Side-chain swaps in an antibody against a DUF427 protein

The target is a bacterial DUF427 domain-containing protein: MRASVKGSVVADSNDVIACAGYQYFPTRDVRTEWLEKTARTPDDLKCPHGVQFYDVIIDGDRYARAAWQYEAPLPAMQATAERFGFWRDVEVKP

The starting antibody Fv, numbered sequentially along each chain: VH: EVQLVESGGGLVQPGRSLRLSCTASGFILSDYYMSWVRQAPGKGLEWVAEIYVKYYDYHTEYAESVKGRFTISRDDSKSIVYLQMNSLRTEDTALYYCTRVDTTFIFETMQWHQGMDVWGKGTTVTVSS VL: DIQMTQSPSSVSASVGDRVTITCRASQSISKSLNWYQQKPGKAPKLLIYAASYLQSGVPSRFSGSGSGTDFTLTISSLQPEDFASYFCQQDFSSVTTFGGGTKVEME

The two are predicted to dock like this:
């Protein structure tokens, strides 16, 4: 499973977990040097799992809020602990 | 099996206090935002208060009509939510529902959406001289 | 606070009728709107969340639409069990509010 932006691979893993319609990559398989935390919005505070969004930054190009991690996953999302989800500009393919 | 049971309602005089309790069973209370909604006899629904989870330090929000008089709290270890109602007024007379707030992310809207998916049967508070 | 205005306050209808209920917000709430059904003597039941998503177990004759300030709940063919009161509720703000309700009653 690969997460990429215009050919640049931000994550590549054979240990991906599918949960609630998204694929969750273990931190060790993610280019975390390309991830920058964003400030939480009022909408983010509605998430009981402590969602933290990240910008994906590659060679100065910024892909806003294209990655996330649950910082306090409750039992329904526990399997996603310490993993990143990707969406928007980040394409996830086998 | 998922159930909310309210208690602590009764008849009280204006200016007095009551404490409502909501006992949760069949789910893990600490996973959910919780709310109180009231309904005066023959009237519509009025949201009263909401309390967040531990991660957000149990942040609370109140309707303007009760702000400064009512306090929502929770004890996750006992699976109980409370509503402390001080300086009660006749217009506080209502059936008080405890509600569970469910949260879903919808990617078509790119937003978190909430709905009150579990309701108790309510407990009646009557404020009368 | 965001004011929610429901109309009509009541409607008389027969089984098989198409019933439409409207809800208007005092400011844009995107799609952050829920619909509840309340039968006499019972607690409310969530029907629709995020303006148009049916809660599990809700019959397909119920549908919701709208975005921004104007929202509708439609019952395509009214059934006997649908005679009840209906409430909209915005969850856009951290201070949530309900509409005044619409009573659907037998003609």
């Amino acid at each position: 499973m690969r997460a990429s932006v215009k050919g640049s691979v931000v994550a590549d893993s054979n240990d991906v977990i599918a949960c609630a319609g998204y694929q969750y990559f273990p931190t060790r398989d993610v280019r975390t040097e390309w991830l920058e935390k964003t400030a939480r919005t009022p909408d983010d505070l509605k998430c009981p799992h402590g969602v933290q969004f990240y910008d994906v930054i590659i060679d100065g190009d910024r892909y806003a809020r294209a990655a996330w991690q649950y910082e306090a996953p409750l039992p329904a999302m526990q399997a996603t602990a310490e993993r990143f989800g990707f969406w928007r500009d980040v394409e996830v393919k086998p | 099996e998922v159930q909310l049971v309210e208690s602590g309602g009764g008849l009280v005089q204006p200016g007095r206090s009551l404490r409502l309790s909501c006992t949760a069973s069949g789910f893990i209370l600490s996973d959910y935002y919780m709310s109180w909604v009231r309904q005066a006899p023959g009237k519509g629904l009025e949201w009263v208060a909401e309390i967040y989870v531990k991660y957000y330090d149990y942040h609370t929000e109140y309707a303007e009509s009760v702000k400064g008089r009512f306090t929502i709290s929770r004890d996750d270890s006992k699976s109980i939510v409370y509503l402390q109602m001080n300086s009660l007024r006749t217009e506080d007379t209502a059936l008080y529902y405890c509600t569970r707030v469910d949260t879903t992310f919808i990617f078509e809207t790119m937003q978190w959406h909430q709905g009150m998916d579990v309701w108790g049967k309510g407990t009646t508070v009557t404020v009368s001289s | 606070d965001i004011q929610m205005t429901q109309s009509p306050s009541s409607v008389s209808a027969s089984v098989g009728d198409r019933v439409t209920i409207t809800c208007r917000a005092s400011q844009s709430i995107s799609k952050s709107l829920n619909w509840y059904q309340q039968k006499p003597g019972k607690a409310p039941k969530l029907l629709i969340y995020a303006a148009s998503y049916l809660q599990s177990g809700v019959p397909s004759r119920f549908s919701g639409s709208g975005s921004g300030t104007d929202f509708t709940l439609t019952i395509s063919s009214l059934q006997p069990e649908d005679f009840a009161s209906y409430f909209c509720q915005q969850d856009f703000s951290s201070v949530t509010t309900f509409g005044g309700g619409t009573k659907v009653e037998m003609e």

All structures and outcomes here are computed rather than measured, so read every change in binding as a prediction.

Heavy-chain T103, in CDR-H3, rests against target K46 and hydrogen-bonds to its backbone. What happens to binding with T103F? Predicted binding stays about the same, and the swap is not kept. The ring touches target K46 and P48, but the hydrogen bond goes, and heavy-chain W112 loses some packing. The added nonpolar contact may roughly offset those losses.

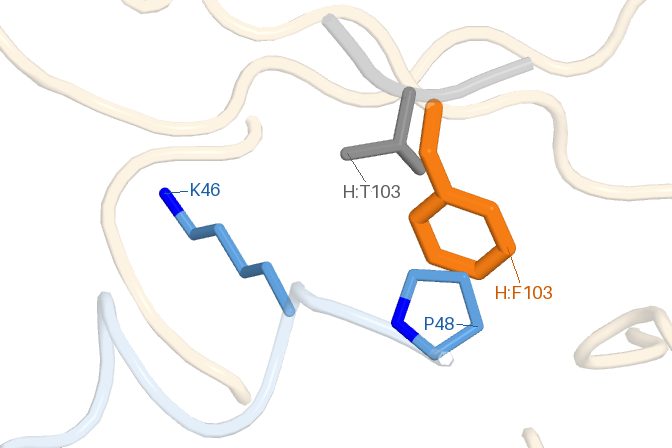
Heavy-chain T103F, with the old side chain gray, the new one orange, and target K46 and P48 blue. In every panel, a dashed line is a polar contact in that particular model; the discussion ignores those that don't recur across predictions.

Heavy-chain Q111, also in CDR-H3, lies against target D43. Where does Q111K stand relative to the best design so far? It is predicted to be about level, so Q111 stays. Lysine still touches D43 but forms no modeled salt bridge, which may be why the opposite charge brings no clear gain.

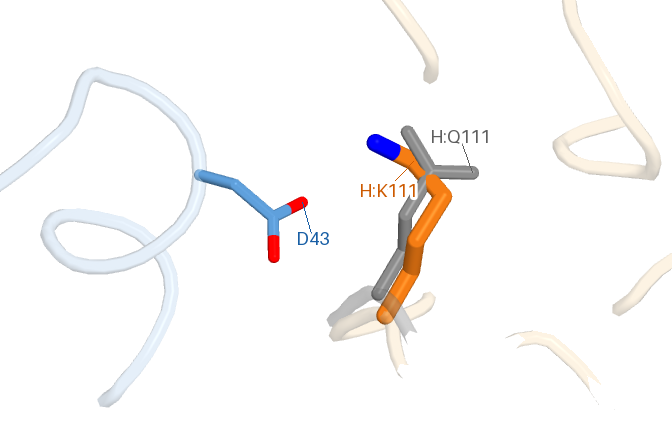
Heavy-chain Q111K beside target D43.

Heavy-chain Y33, in CDR-H1, hydrogen-bonds to the backbone of target L45 and touches K46 and P48. Heavy-chain W112 contacts target D43, K46, C47 and V51, with a hydrogen bond from its own backbone to D43. Do Y33W and W112K together leave affinity intact? No, predicted affinity drops sharply. The variant has no reliable modeled pose, and this step cannot divide the blame between removing a hydroxyl and replacing a broad ring with a charge.

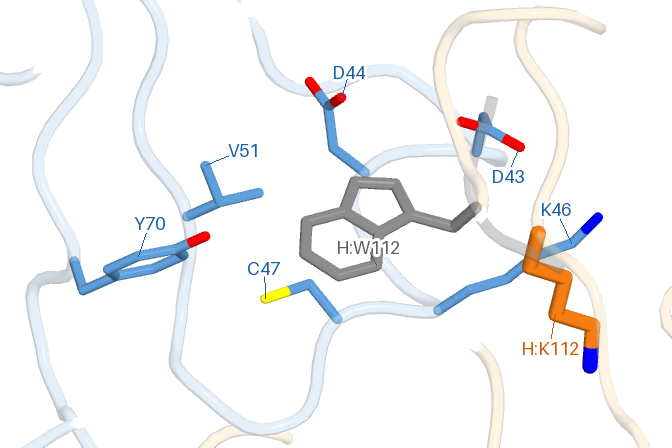
Heavy-chain W112K, laid onto the earlier design's pose, near target D43, K46, C47 and V51.

Would heavy-chain Y33M alone, replacing the tyrosine that meets target L45, K46 and P48, weaken or strengthen the antibody's hold on the target? The predicted hold is much weaker. No dependable structure emerges, but flexible methionine has neither a flat ring nor a hydroxyl, so it probably cannot grip this stretch as tyrosine does.

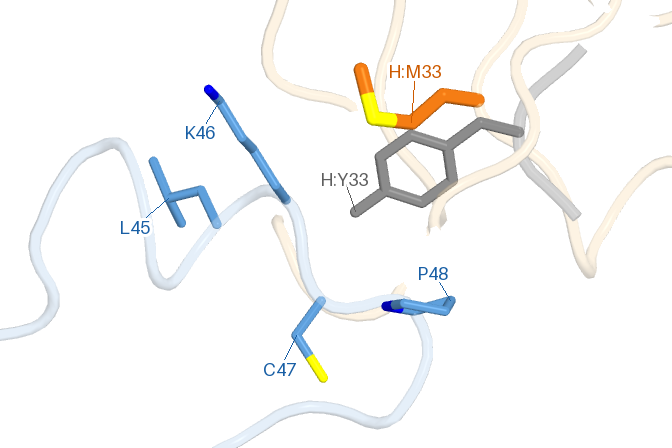
Heavy-chain Y33M with target L45, K46, C47 and P48.

Heavy-chain Y55, in CDR-H2, hydrogen-bonds to target R40 and E71 and lies against R40, G50 and A72. Heavy-chain M110, in CDR-H3, touches target W87 and R88. Is Y55D with M110W an upgrade? No, it is a large predicted downgrade, with no trustworthy pose. Aspartate may be too short and be repelled by target E71, or tryptophan may crowd its neighbors.

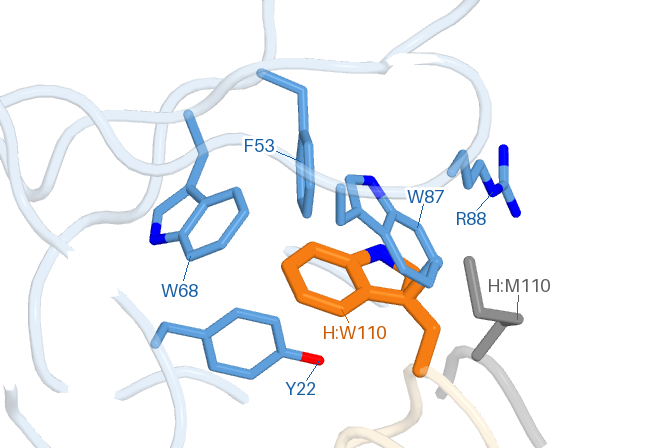
Heavy-chain M110W among target Y22, W68, W87 and R88.

Heavy-chain Y56, in CDR-H2, leans on target L45 and hydrogen-bonds to the backbone of C47. What happens with Y56S? Predicted binding falls steeply, and the new contacts cannot be read with confidence. Serine keeps a hydroxyl, but is probably too short to reach the same backbone or cover the leucine.

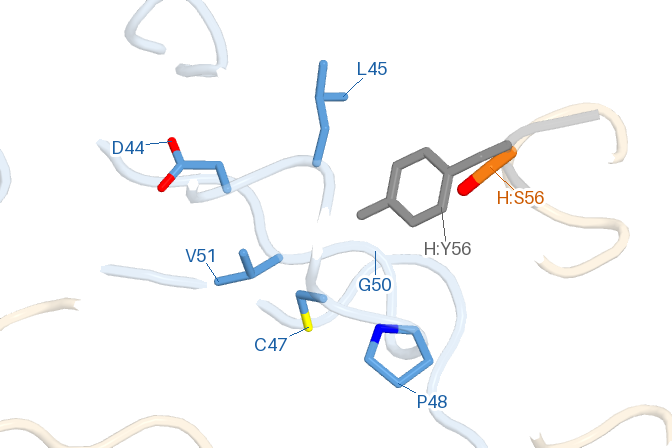
Heavy-chain Y56S near target D44, L45 and C47.

Where does heavy-chain Y55M, replacing the partner of target R40 and E71, stand against the best design so far? Behind it in predicted binding. Methionine still touches target G50 and A72 but loses R40 and E71, and heavy-chain Q111 comes away from target D43. Nonpolar contact apparently does only part of this tyrosine's job.

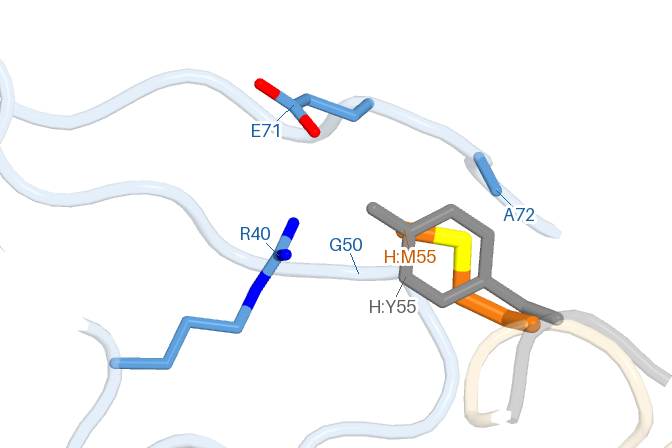
Heavy-chain Y55M with target R40, G50, E71 and A72.

Does heavy-chain Y33I, at the position facing target L45, K46 and P48, leave affinity intact? No, computed affinity drops a long way, and the pose is uncertain. Isoleucine is hydrophobic, but its short, branched side chain offers no hydrogen bond, suggesting that greasiness alone is not enough here.

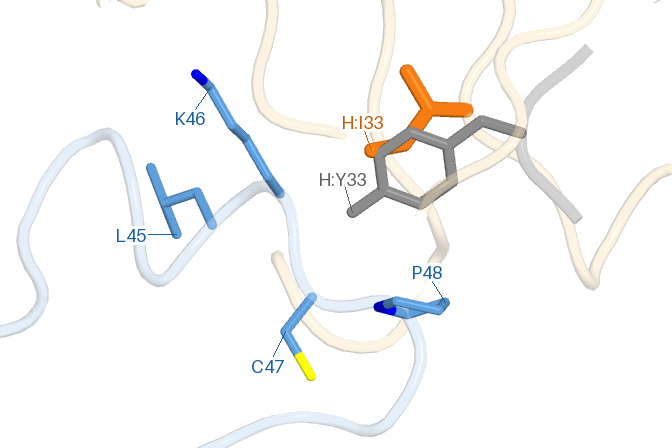
Heavy-chain Y33I beside target L45, K46 and P48.

The next step changes heavy-chain Y55, bonded to target R40 and E71, and heavy-chain T103, bonded to the backbone of target K46. Is Y55E with T103I an upgrade? No, the prediction is a severe downgrade, without a reliable structure. Glutamate may put like charges together at target E71, while isoleucine removes a hydroxyl. Neither effect is isolated.

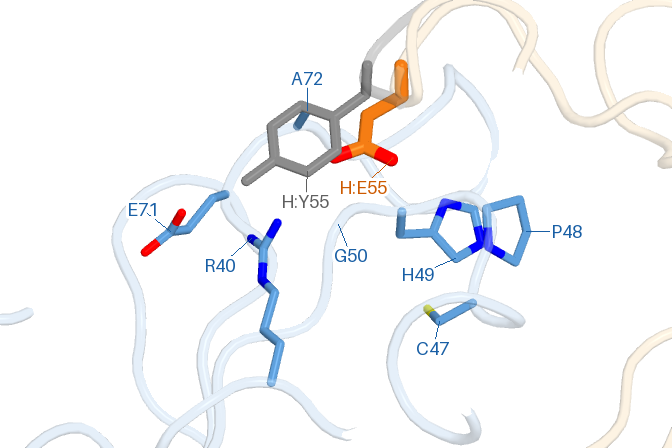
Heavy-chain Y55E near target R40, G50, E71 and A72.

Heavy-chain Y56 meets target L45 and C47, and heavy-chain F107, in CDR-H3, rests on target W87. Hypothetically, would Y56R with F107L give a poorer binder or a better one? A far poorer one, as modeled, with no settled pose. Both swaps remove an aromatic ring. Since Y56S also does badly, losing that tyrosine is a plausible cause, though the leucine may contribute.

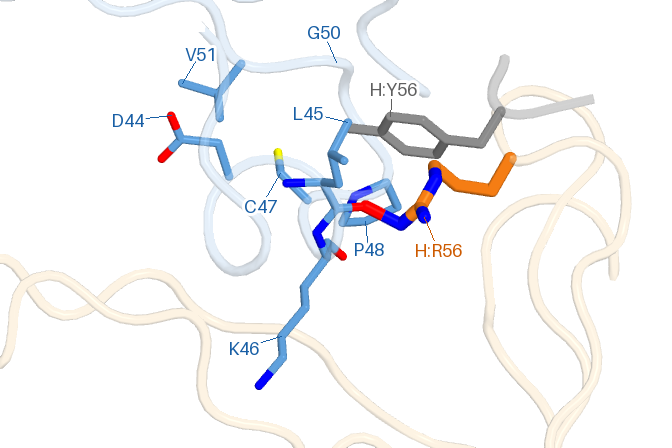
Heavy-chain Y56R near target D44, L45, C47 and P48.

Heavy-chain Y52, in CDR-H2, only grazes target L45. What happens to binding with Y52G? It is predicted to decrease, and the pose becomes uncertain. So faint a contact hardly explains the loss. The ring may support neighboring side chains, or glycine may loosen the loop.

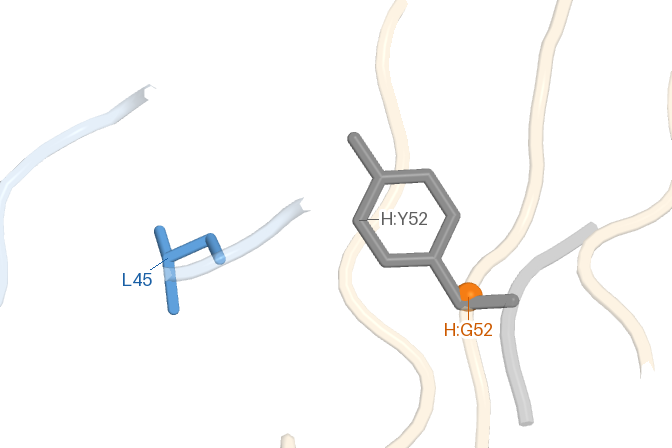
Heavy-chain Y52G beside target L45.

Where does heavy-chain Y33R stand, with arginine replacing the ring against target K46 and P48 and the hydroxyl bonded to L45? Far behind the best design so far in predicted binding. There is no dependable pose to inspect. Arginine can donate hydrogen bonds, but its shape differs from tyrosine's and its charge may be unwelcome near target K46.

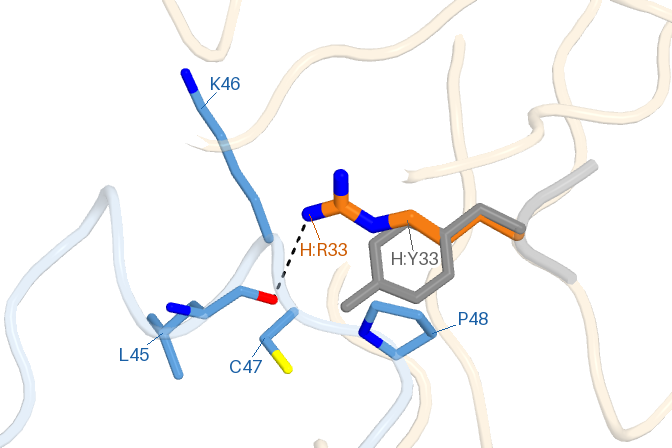
Heavy-chain Y33R with target L45, K46, C47 and P48.

Heavy-chain M110 lies against target W87 and R88. Does M110E leave affinity intact? Predicted affinity actually increases, and the swap is carried forward. Glutamate keeps the contact with target W87 and forms a salt bridge with R88. The likely advantage is that its carbon stem can still meet the ring while its tip pairs with the positive charge.

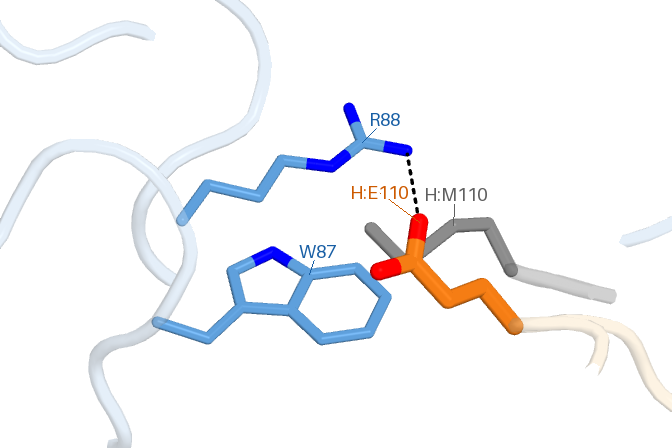
Heavy-chain M110E with target W87 and R88.

On the design now carrying heavy-chain E110, is heavy-chain Y52W an upgrade over the tyrosine that just brushes target L45? Yes, it is a predicted upgrade, and it is kept. Tryptophan packs against the leucine, probably because its larger ring system spans a gap that tyrosine leaves. This fits the loss seen with glycine at the same position.

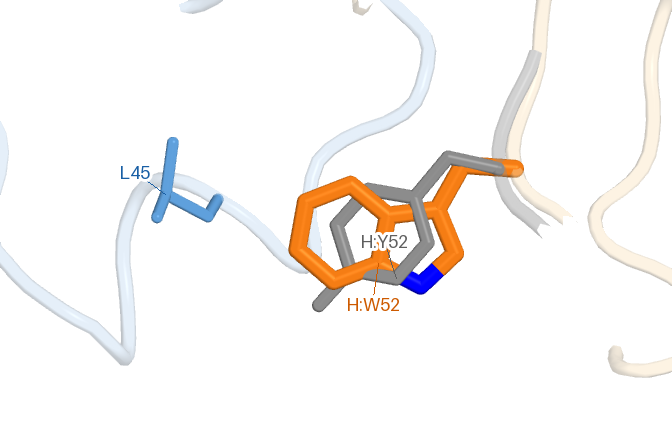
Heavy-chain Y52W beside target L45.

Heavy-chain I28, in CDR-H1, makes no consistent contact with the target. In the best design so far, heavy-chain T103 touches target K46 and P48 without its earlier hydrogen bond. With I28T and T103S, would the antibody bind the target less tightly or more? More tightly, by prediction, and both swaps are kept. Heavy-chain T28 still has no steady partner, while S103 hydrogen-bonds to the backbone of target K46 and touches P48. Heavy-chain Q114 also gains a bond to that backbone, although heavy-chain W112 loses contact with target V51 and Y70. The smaller serine may let the loop settle into better bonding geometry, but neither swap is tested alone.

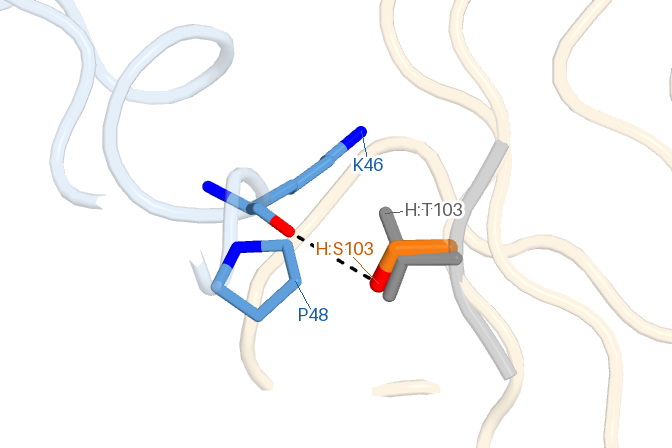
Heavy-chain T103S with target K46 and P48.

Heavy-chain Y55 still bonds to target R40 and E71 and covers G50 and A72. What happens with Y55G? Predicted binding decreases, so the tyrosine stays. Glycine retains only a faint touch on target A72. Heavy-chain D31 also leaves target L74, and heavy-chain Q114 loses its bond to target K46. New contacts from heavy-chain Y56 and W112 apparently fail to make up the difference.

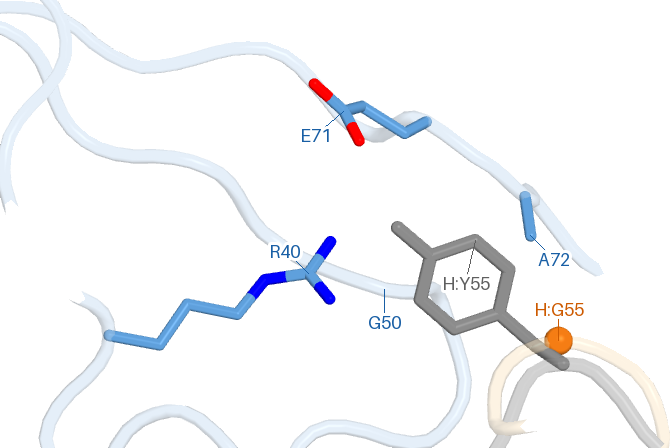
Heavy-chain Y55G with target R40, G50, E71 and A72.

Heavy-chain Q111 touches target D43, while heavy-chain W112 bonds to that residue through its backbone and lies against target D43, K46 and C47. Where does Q111Y with W112N stand against the best design so far? About level in predicted binding, so neither swap is kept. Tyrosine maintains the contact with target D43. Asparagine keeps the backbone bond and adds hydrogen bonds to the side chain and backbone of D43, but loses target C47. Heavy-chain F107 also picks up target W68. Polar contacts may be compensating for the missing tryptophan surface.

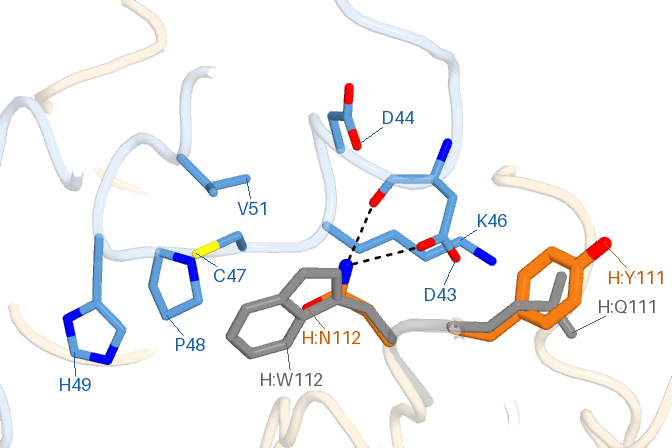
Heavy-chain Q111Y and W112N near target D43, K46 and C47.

The best design overall carries heavy-chain I28T, Y52W, T103S and M110E, and is predicted to bind far better than the start, with a confidently modeled interface: VH: EVQLVESGGGLVQPGRSLRLSCTASGFTLSDYYMSWVRQAPGKGLEWVAEIWVKYYDYHTEYAESVKGRFTISRDDSKSIVYLQMNSLRTEDTALYYCTRVDSTFIFETEQWHQGMDVWGKGTTVTVSS VL: DIQMTQSPSSVSASVGDRVTITCRASQSISKSLNWYQQKPGKAPKLLIYAASYLQSGVPSRFSGSGSGTDFTLTISSLQPEDFASYFCQQDFSSVTTFGGGTKVEME

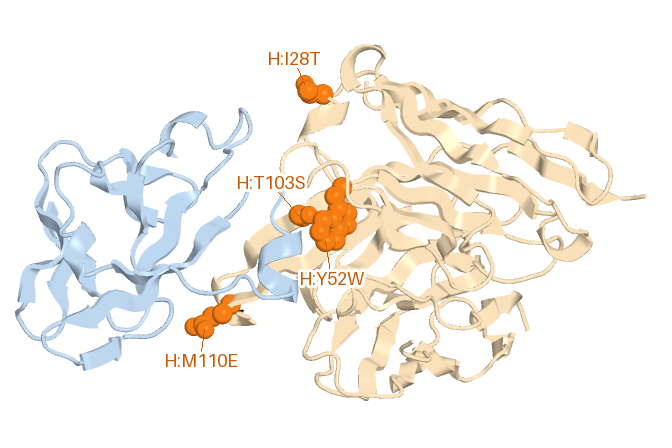
The whole final complex, with the target pale blue, the binder pale orange, and side chains that differ from the start as orange spheres.

The predictions favor a binder that grips the target from D43 to P48, with hydrogen bonds to its backbone and rings against its side chains. Heavy-chain Y33 and Y56 do both, and heavy-chain Y55 does similar work at target R40 and E71, so tyrosine is preferred at all three. Target K46 is a hub, hydrogen-bonded by heavy-chain S103 and Q114 and by the backbones of light-chain D91 and F92.

Around that core, predicted binding benefits from a large aromatic at heavy-chain 52 to reach target L45, and from glutamate at heavy-chain 110 to pair with target R88. Serine at heavy-chain 103 is favored in combination with T28. Heavy-chain F105 and F107 supply aromatic contacts with target W87 and Y22 in the final model, while heavy-chain 111 and 112 tolerate some changes that preserve contact with target D43.

The predictions argue against replacing any of the three key tyrosines, even with a residue that is also hydrophobic or also able to hydrogen-bond, and against glycine at heavy-chain 52 or 55. They also give little reason to add a charge merely because an opposite one is nearby, since the charge that helps here is the one that forms a modeled salt bridge.